The starting design was a 94-residue minibinder that lay against a GNAT family acetyltransferase from the Terrabacteria group, holding it mainly through its fourth helix and several loops. All structures and binding changes described here were computed, and none was measured in the lab.

Target sequence: MDTPIRPLTRAEIVSPAFGPLLWEAASVDADALMHIRDVELPHLEVIGSADDAGDVVGFAAFARHRDHLELHYLAVSETARGAGLGSRLIDAVRAADPPLPLRAETDDDAVDFYRTLGFTVTGAPRDARWPARRRYRCEMPPREASA

Starting binder sequence: MASPEFLSYFSPANRAIIRRYADTDFGPVVERAERSFDVLVRNGLFRPRPPGSRPAGARRPPRRRLSPEDRAAMRELLEAMDELRRAERERRAA

Co-folded model of the target and the binder:
Amino acid sequence: MDTPIRPLTRAEIVSPAFGPLLWEAASVDADALMHIRDVELPHLEVIGSADDAGDVVGFAAFARHRDHLELHYLAVSETARGAGLGSRLIDAVRAADPPLPLRAETDDDAVDFYRTLGFTVTGAPRDARWPARRRYRCEMPPREASA
Amino acid sequence: MASPEFLSYFSPANRAIIRRYADTDFGPVVERAERSFDVLVRNGLFRPRPPGSRPAGARRPPRRRLSPEDRAAMRELLEAMDELRRAERERRAA
């Protein structure tokens, strides 16, 4: 199941088959999932891979900023795990602007996933919307090795 | 008629859509959404996370894996909600 990582189409993203994968990336209720899919993702770069049935098996959604790449969502389906798709997705995001570092923020639920992918993890300020939750800043250096 | 618990889960806009279509030819679609929601709530996927989540630094196993049942229920809930939202967009455009 080594399919290429490429921009996902709107048809793929709005498909109900995408919903479970998006939930794994965001861990939110259905109302919030529809908001992310329909309002947030159109303003992000969304790359991923689909299986032979056309179902997305992994994706990353990110934004480019002046001084960094920001990873908003990342998920790999259970059936695609163990084949390095998560690392390949991260590599593809970093390739979008190789001189820039890649940053993400996460919480206790996902922080070990980011450590496994090779991010450096440090503490981050709590979010006022969720003051009881710990936040973590995750970062990878620019893809250009001599930088 | 959709239950108060089911409706309370949604934003006002989506709640209004569910109410509008519950007693129409789309009633079966609302019932599918509610059955799928009940599965997901029963399995703990849509419960609010408690304040004071476990402190940072403790390794937690990823528990975000969806069982085949959860995956199917999530797909069906979103499909049903999309069908209702499409019907509402078509009603407004007419």
């Amino acid at each position: 199941m080594d399919t290429p990582i490429r921009p996902l189409t709107r048809a793929e993203i709005v498909s109900p088959a995408f919903g479970p994968l998006l939930w794994e990336a965001a861990s939110v209720d259905a109302d919030a999932l529809m908001h992310i899919r329909d309002v947030e993702l159109p303003h992000l770069e969304v790359i991923g891979s689909a299986d032979d049935a056309g179902d997305v098996v992994g994706f990353a959604a990110f934004a480019r900023h002046r001084d960094h790449l920001e990873l908003h969502y990342l998920a790999v389906s259970e059936t695609a795990r163990g084949a390095g798709l998560g690392s390949r997705l991260i590599d593809a995001v970093r390739a979008a602007d190789p001189p820039l570092p890649l940053r993400a923020e996460t919480d206790d639920d996902a922080v070990d996933f980011y450590r496994t992918l090779g991010f450096t993890v440090t503490g981050a300020p709590r979010d006022a919307r969720w003051p009881a939750r710990r936040r973590y800043r995750c970062e990878m250096p620019p893809r250009e090795a001599s930088a | 008629m959709a239950s108060p618990e089911f409706l309370s889960y949604f934003s006002p806009a989506n709640r209004a859509i569910i109410r509008r279509y519950a007693d129409t030819d789309f009633g079966p679609v609302v019932e599918r959404a509610e059955r799928s929601f009940d599965v997901l709530v029963r399995n703990g996927l849509f419960r609010p996370r408690p304040p004071g989540s476990r402190p940072a630094g403790a390794r937690r196993p990823p528990r975000r894996r969806l069982s085949p049942e959860d995956r199917a229920a999530m797909r069906e809930l979103l499909e049903a909600m999309d069908e209702l939202r499409r019907a509402e967009r078509e009603r407004r455009a007419a």

Along binder helix 4, Arg71, Met74, Arg75, Leu78 and Glu79 covered a target patch formed by Pro16, Ala17, Gly19, Pro20 and Trp23. Further on, binder Met81 met target Met34, while binder Asp82 and Arg85 formed salt bridges with target Arg37 and Asp38, respectively. From the loops, binder Leu45, Phe46 and Leu66 gathered around target Trp23, and binder Arg65 paired with target Glu78. Binder Phe10 rested on target Asp31 and Met34, and binder Ser11 and Asn14 hydrogen-bonded to that aspartate.

## Step 1: positions 71, 75 and 81

Changing arginine 71 to glutamate, arginine 75 to lysine and methionine 81 to valine compromised predicted affinity, so the starting design stayed. All three helix 4 positions kept their partners, and binder Lys75 also reached target Pro20. The contacts did not explain the loss, though valine's low helix propensity may have contributed.

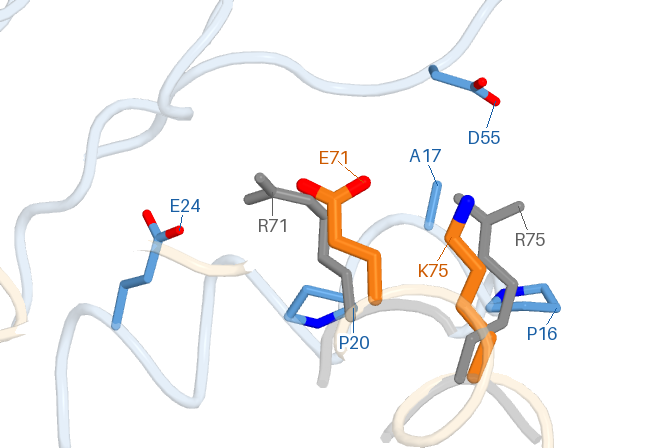
Arginine 75 to lysine and arginine 71 to glutamate near target Pro16, Ala17, Pro20 and Glu24, with old side chains gray, new ones orange and target residues blue. Dashes in these pictures mark polar contacts in a single prediction; the text follows the consensus of the predictions, so the two can differ.

## Step 2: positions 65, 82 and 85

With arginine 65 to phenylalanine, aspartate 82 to alanine and arginine 85 to aspartate, modelled binding deteriorated versus the running best, and the set was dropped. Binder Phe65 lay against target Ser77, Glu78 and Arg81, but the salt bridges to target Glu78, Arg37 and Asp38 all disappeared. Binder Asp85 also put a negative charge beside target Asp38, making lost charge complementarity a likely cause.

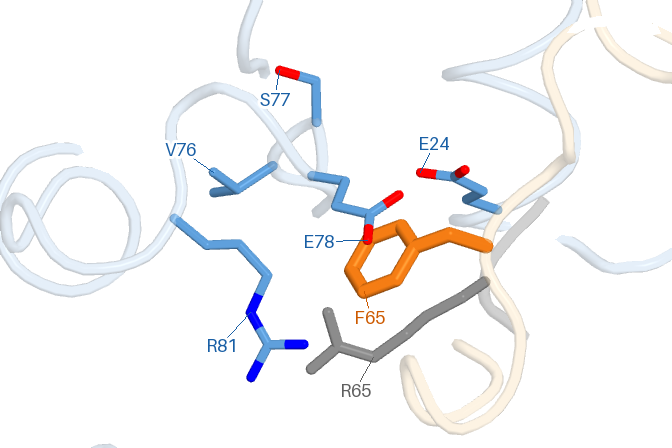
Arginine 65 to phenylalanine, with target Ser77, Glu78 and Arg81.

## Step 3: positions 9 and 19

Once tyrosine 9 to histidine and arginine 19 to leucine were introduced, the binder was predicted to bind more tightly and became the running best. In helix 1, binder His9 only grazed target Asp29 and Asp31, as the tyrosine had. Position 19, in helix 2, had no lasting contact before or after, so the contacts left the gain unexplained.

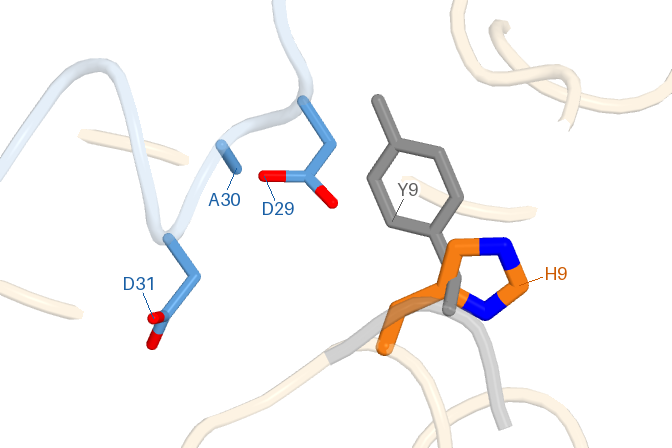
Tyrosine 9 to histidine, with target Asp29, Ala30 and Asp31.

## Step 4: positions 45 and 75

Leucine 45 to valine and arginine 75 to glutamate were together predicted to strengthen binding, and both were carried forward. Binder Val45 kept the loop's contact with target Trp23. Binder Arg75 had by then touched only target Pro16, whereas the glutamate also covered Ala17 and Pro20. Since those residues are nonpolar, any benefit there probably came from fit more than charge pairing. The pose also moved, bringing binder Pro55 onto target Val28 and breaking a salt bridge that binder Arg71 had formed with target Glu24.

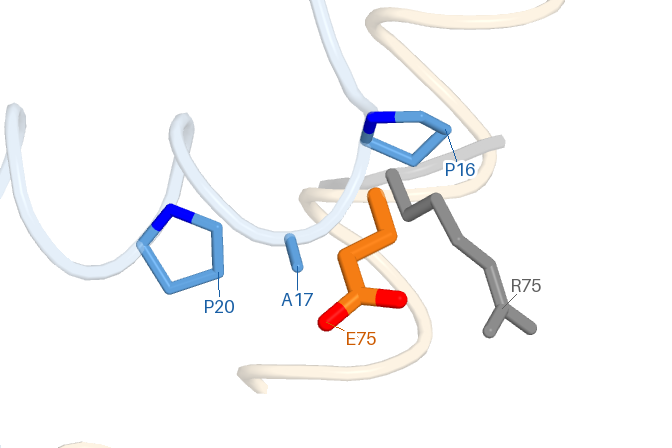
Arginine 75 to glutamate, with target Pro16, Ala17 and Pro20.

## Step 5: positions 58 and 65

The substitutions alanine 58 to leucine and arginine 65 to glutamine left predicted affinity about the same and were not kept. Binder Leu58 brushed target Ala25, Tyr73, Glu105 and Thr106, where alanine had made no stable contact. Binder Gln65 lay against target Glu78 much as the arginine did, that salt bridge being already absent from the running best.

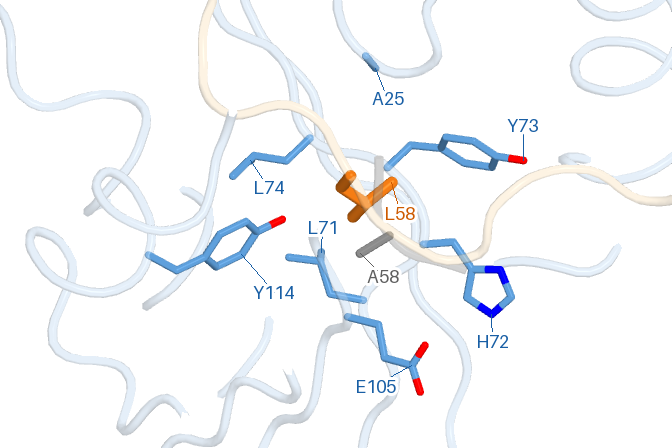
Alanine 58 to leucine, with target Ala25, Tyr73 and Glu105.

## Step 6: positions 65 and 71

With arginine 65 to asparagine and arginine 71 to lysine, computed binding held steady versus the running best, which was retained. The amide of binder Asn65 hydrogen-bonded to target Glu78 and Arg81, and binder Lys71 preserved the contact with target Pro20. The new bonds brought no evident net gain, perhaps because surface hydrogen bonds compete with water.

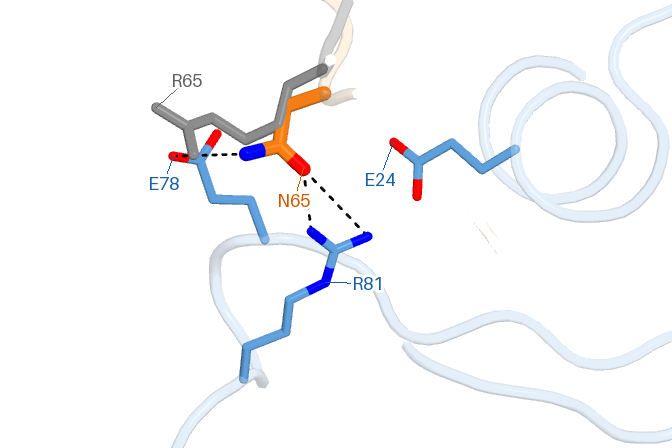
Arginine 65 to asparagine, with target Glu24, Glu78 and Arg81.

## Step 7: positions 10 and 53

After phenylalanine 10 to valine and serine 53 to threonine, the binder was predicted to bind far more loosely, and the pair was discarded. Binder Phe10 had spanned target Ala30, Asp31 and Met34, but the short valine scarcely reached Asp31. Binder Thr53 added only a glancing touch on target Trp130. Losing the ring's broad nonpolar surface was the likelier cause.

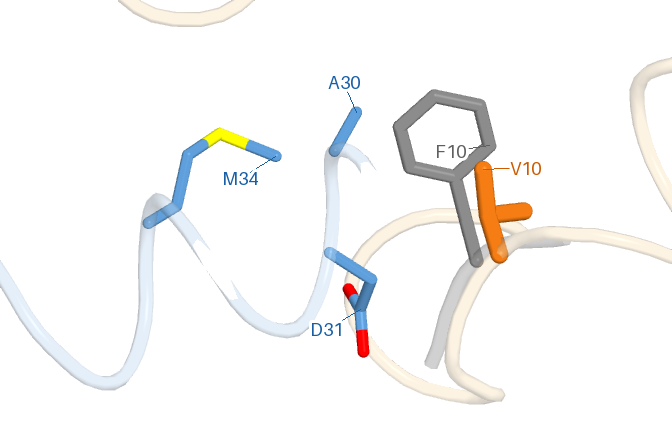
Phenylalanine 10 to valine, with target Ala30, Asp31 and Met34.

## Step 8: positions 56 and 66

Alanine 56 to glycine and leucine 66 to lysine were predicted to weaken binding and were set aside. Binder Leu66 had sat against target Pro20 and Trp23, while lysine held only the tryptophan in an altered pose. Binder Gly56 skimmed target Val28 and Arg129, and binder Pro55 lost its contact. A charged residue plausibly suited this nonpolar patch poorly, although glycine may also have loosened the loop.

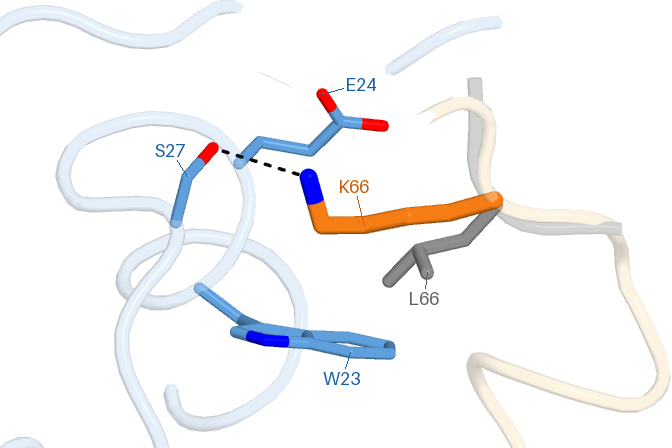
Leucine 66 to lysine, with target Trp23, Glu24 and Ser27 and the old binder overlaid on the new pose.

## Step 9: positions 53 and 59

Changing serine 53 to aspartate and arginine 59 to valine spared predicted affinity, and the running best stood. Neither side chain at binder position 53 engaged the target. Binder Arg59 had contacted target Ala25, Ala26 and Tyr73, whereas valine met target Leu71, Tyr73 and Tyr114. The loop appeared to trade one set of contacts for another of similar worth.

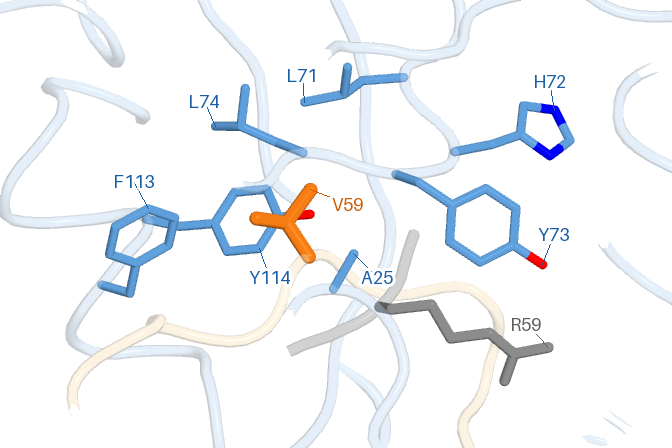
Arginine 59 to valine, with target Ala25, Leu71, Tyr73 and Tyr114.

## Step 10: positions 10, 54 and 85

With phenylalanine 10 to lysine, arginine 54 to tryptophan and arginine 85 to histidine, modelled binding fell below the running best, and none was kept. Binder Lys10 formed a salt bridge with target Asp31 but gave up target Ala30 and Met34. Binder His85 lost the bridge to target Asp38. Binder Trp54 settled on target Ala32 and His35, where arginine had only grazed target Trp130, but the new contacts apparently could not repay the losses.

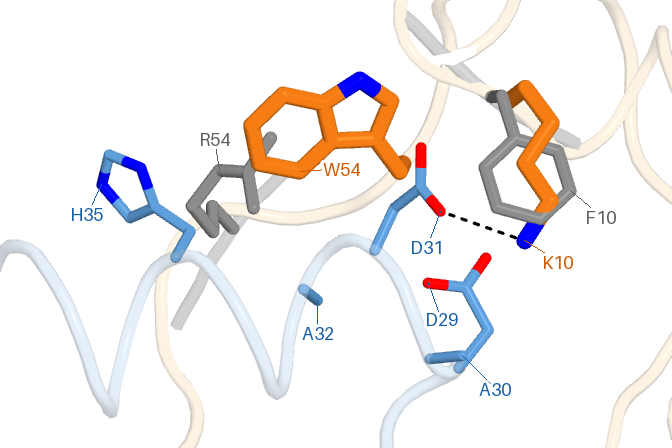
Arginine 54 to tryptophan and phenylalanine 10 to lysine, with target Asp31, Ala32 and His35 and the old binder overlaid on the new pose.

## Step 11: positions 46 and 58

Once phenylalanine 46 to glutamine and alanine 58 to methionine were made, the binder was expected to bind more loosely, and the running best remained. Binder Phe46 had rested on target Asp29 and Ala30. Glutamine kept the first contact but replaced the second with a hydrogen bond to the alanine's backbone, while binder Met58 reached target Arg133. The polar bond may have been a poor exchange for aromatic packing.

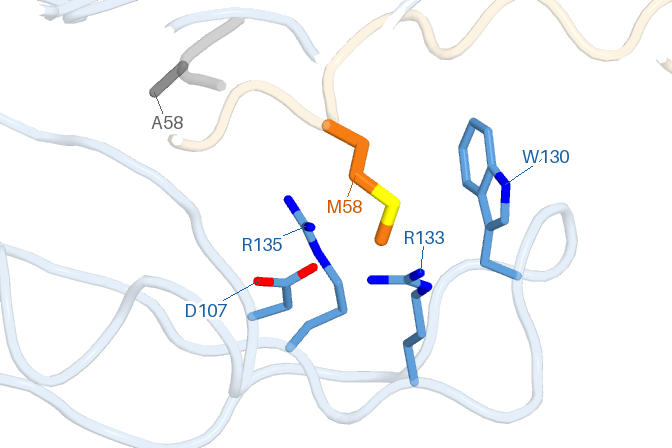
Alanine 58 to methionine, with target Trp130, Arg133 and Arg135 and the old binder overlaid on the new pose.

## Step 12: positions 75 and 81

Glutamate 75 to glycine and methionine 81 to valine were predicted to weaken binding and were dropped. Lacking a side chain, binder Gly75 lost target Ala17 and Pro20 and hardly met Pro16, while binder Val81 still touched target Met34. Both new residues favor helices less than those they replaced, so a less stable helix 4 may have compounded the lost packing.

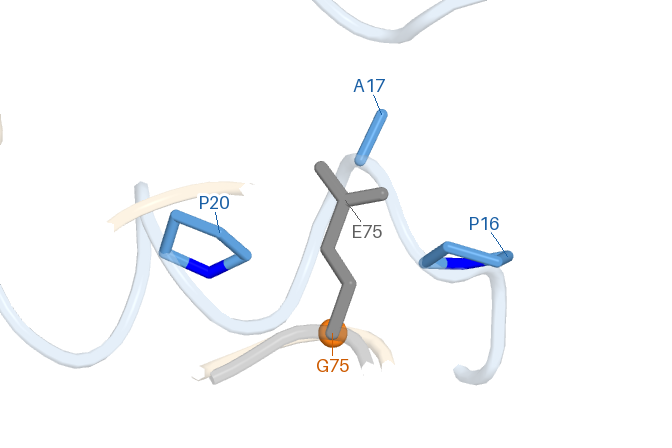
Glutamate 75 to glycine, with target Pro16, Ala17 and Pro20.

## Step 13: positions 54 and 58

The substitutions arginine 54 to histidine and alanine 58 to arginine left computed affinity essentially unchanged and were not adopted. Binder His54 swapped a faint contact with target Trp130 for faint ones with target Asp31 and Ala32. Binder Arg58 gained a salt bridge to target Glu70, and the backbone of binder Gly57 bonded to target Tyr73. Extra contacts from this loop again seemed to count for little.

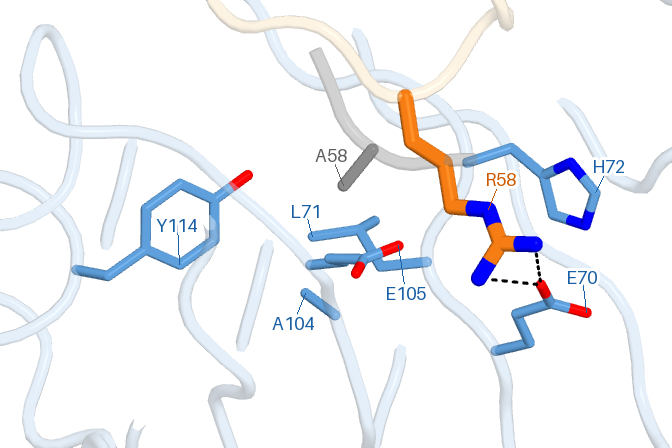
Alanine 58 to arginine, with target Glu70, His72 and Glu105.

## Step 14: positions 46, 75 and 85

With phenylalanine 46 to proline, glutamate 75 to phenylalanine and arginine 85 to glutamate, predicted binding deteriorated sharply, and the variant was rejected. The binder could not be placed reliably, so its new contacts were unknown. Removing the ring from target Asp29 and Ala30, adding bulk near target Pro20 and reversing the charge facing target Asp38 could each have contributed.

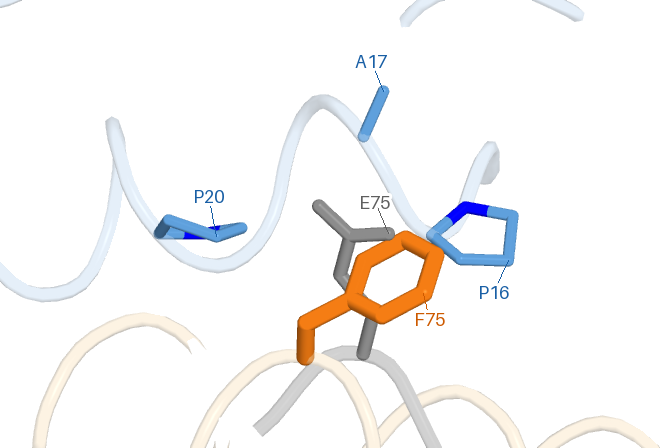
Glutamate 75 to phenylalanine, with target Pro16, Ala17 and Pro20.

## Step 15: positions 14, 23 and 67

After asparagine 14 to aspartate, aspartate 23 to arginine and serine 67 to threonine, the binder was predicted to bind more tightly and became the running best. In helix 2, binder Asp14 lost the hydrogen bond to target Asp31 and only brushed target Met34. The two loop positions remained without stable contacts.

The partners of target Asp31 changed, however. Binder Phe10 and Ser11 released it, binder His9 bonded to it backbone to backbone, and binder Arg49 supplied a salt bridge. Binder Arg47 also gained a backbone hydrogen bond with target Asp29. This rearrangement may explain the gain, though no single substitution could be credited.

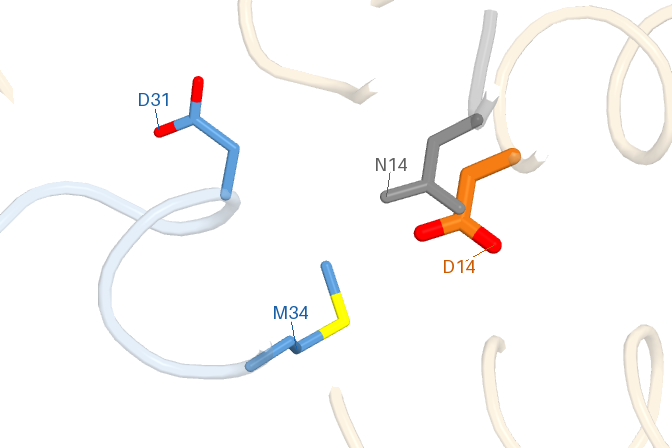
Asparagine 14 to aspartate, with target Asp31 and Met34.

## Step 16: positions 71 and 75

Arginine 71 to proline and glutamate 75 to leucine were predicted to weaken binding greatly and were discarded. Both original binder residues had touched target Pro20, but the variant gave no trustworthy pose to compare. Proline cannot donate a backbone hydrogen bond and may have distorted helix 4, although leucine's share could not be separated.

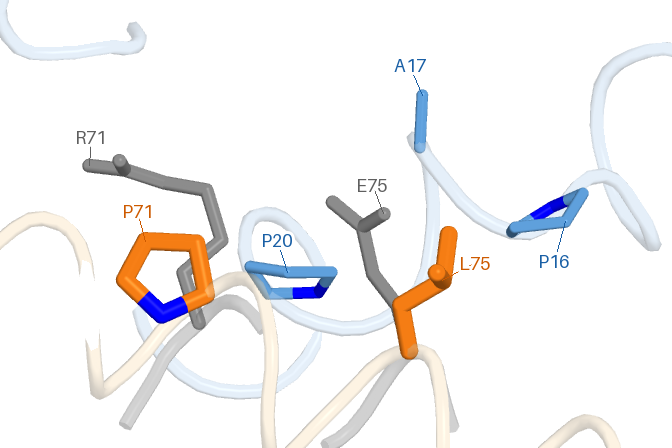
Glutamate 75 to leucine and arginine 71 to proline, with target Pro16, Ala17 and Pro20.

## Step 17: positions 10 and 75

Changing phenylalanine 10 to tryptophan and glutamate 75 to tyrosine compromised predicted affinity, so neither was kept. Binder Trp10 touched target Asp31 as well as Ala30 and Met34, while binder Tyr75 lost target Pro20. The pose moved, breaking binder His9's backbone bond to target Asp31 and the salt bridges from binder Arg49 and Arg65 to target Asp29 and Glu24. The larger rings may have fitted only by displacing the binder.

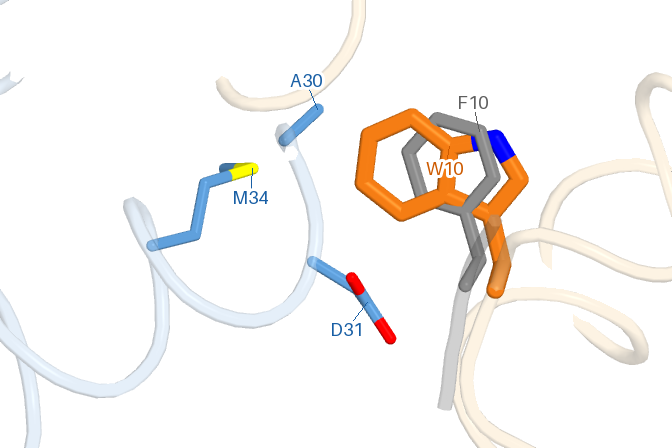
Phenylalanine 10 to tryptophan, with target Ala30, Asp31 and Met34.

## The resulting design

The overall best design came from step 15 and also carried the substitutions from steps 3 and 4. It differed from the start by His9, Asp14, Leu19, Arg23, Val45, Thr67 and Glu75. Its predicted binding was far better, and its interface was modelled with confidence.

Final binder sequence: MASPEFLSHFSPADRAIILRYARTDFGPVVERAERSFDVLVRNGVFRPRPPGSRPAGARRPPRRRLTPEDRAAMEELLEAMDELRRAERERRAA

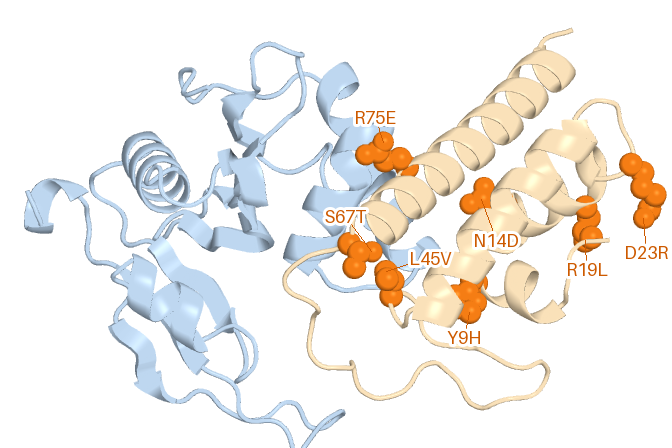
The whole final complex, with the target pale blue, the binder pale orange and side chains that differ from the start as orange spheres.

Every step combined substitutions, so preferences at single positions remained inferences. The predictions favored nonpolar cover for target Pro20, Trp23, Ala30 and Met34. Phenylalanine fared best at binder positions 10 and 46, leucine at 66 and methionine at 81, while valine served at 45. Binder Met74 and Leu78 added to this cover but were never varied. At binder position 75, glutamate lying across target Pro16, Ala17 and Pro20 was favored over basic residues, glycine and bulky hydrophobic ones.

Around that core, the predictions favored complementary charges: binder Asp82 opposite target Arg37, binder Arg85 opposite target Asp38, and binder Arg49 beside target Asp29 and Asp31. Binder position 65 tolerated amides and position 71 tolerated lysine, while new contacts from binder positions 53 to 59 brought no evident benefit. The changes to avoid, as modelled, were shrinking, enlarging or charging binder Phe10, placing polar side chains at 46 or 66, removing the positive charge at 85, and putting proline or glycine on the binding face of helix 4.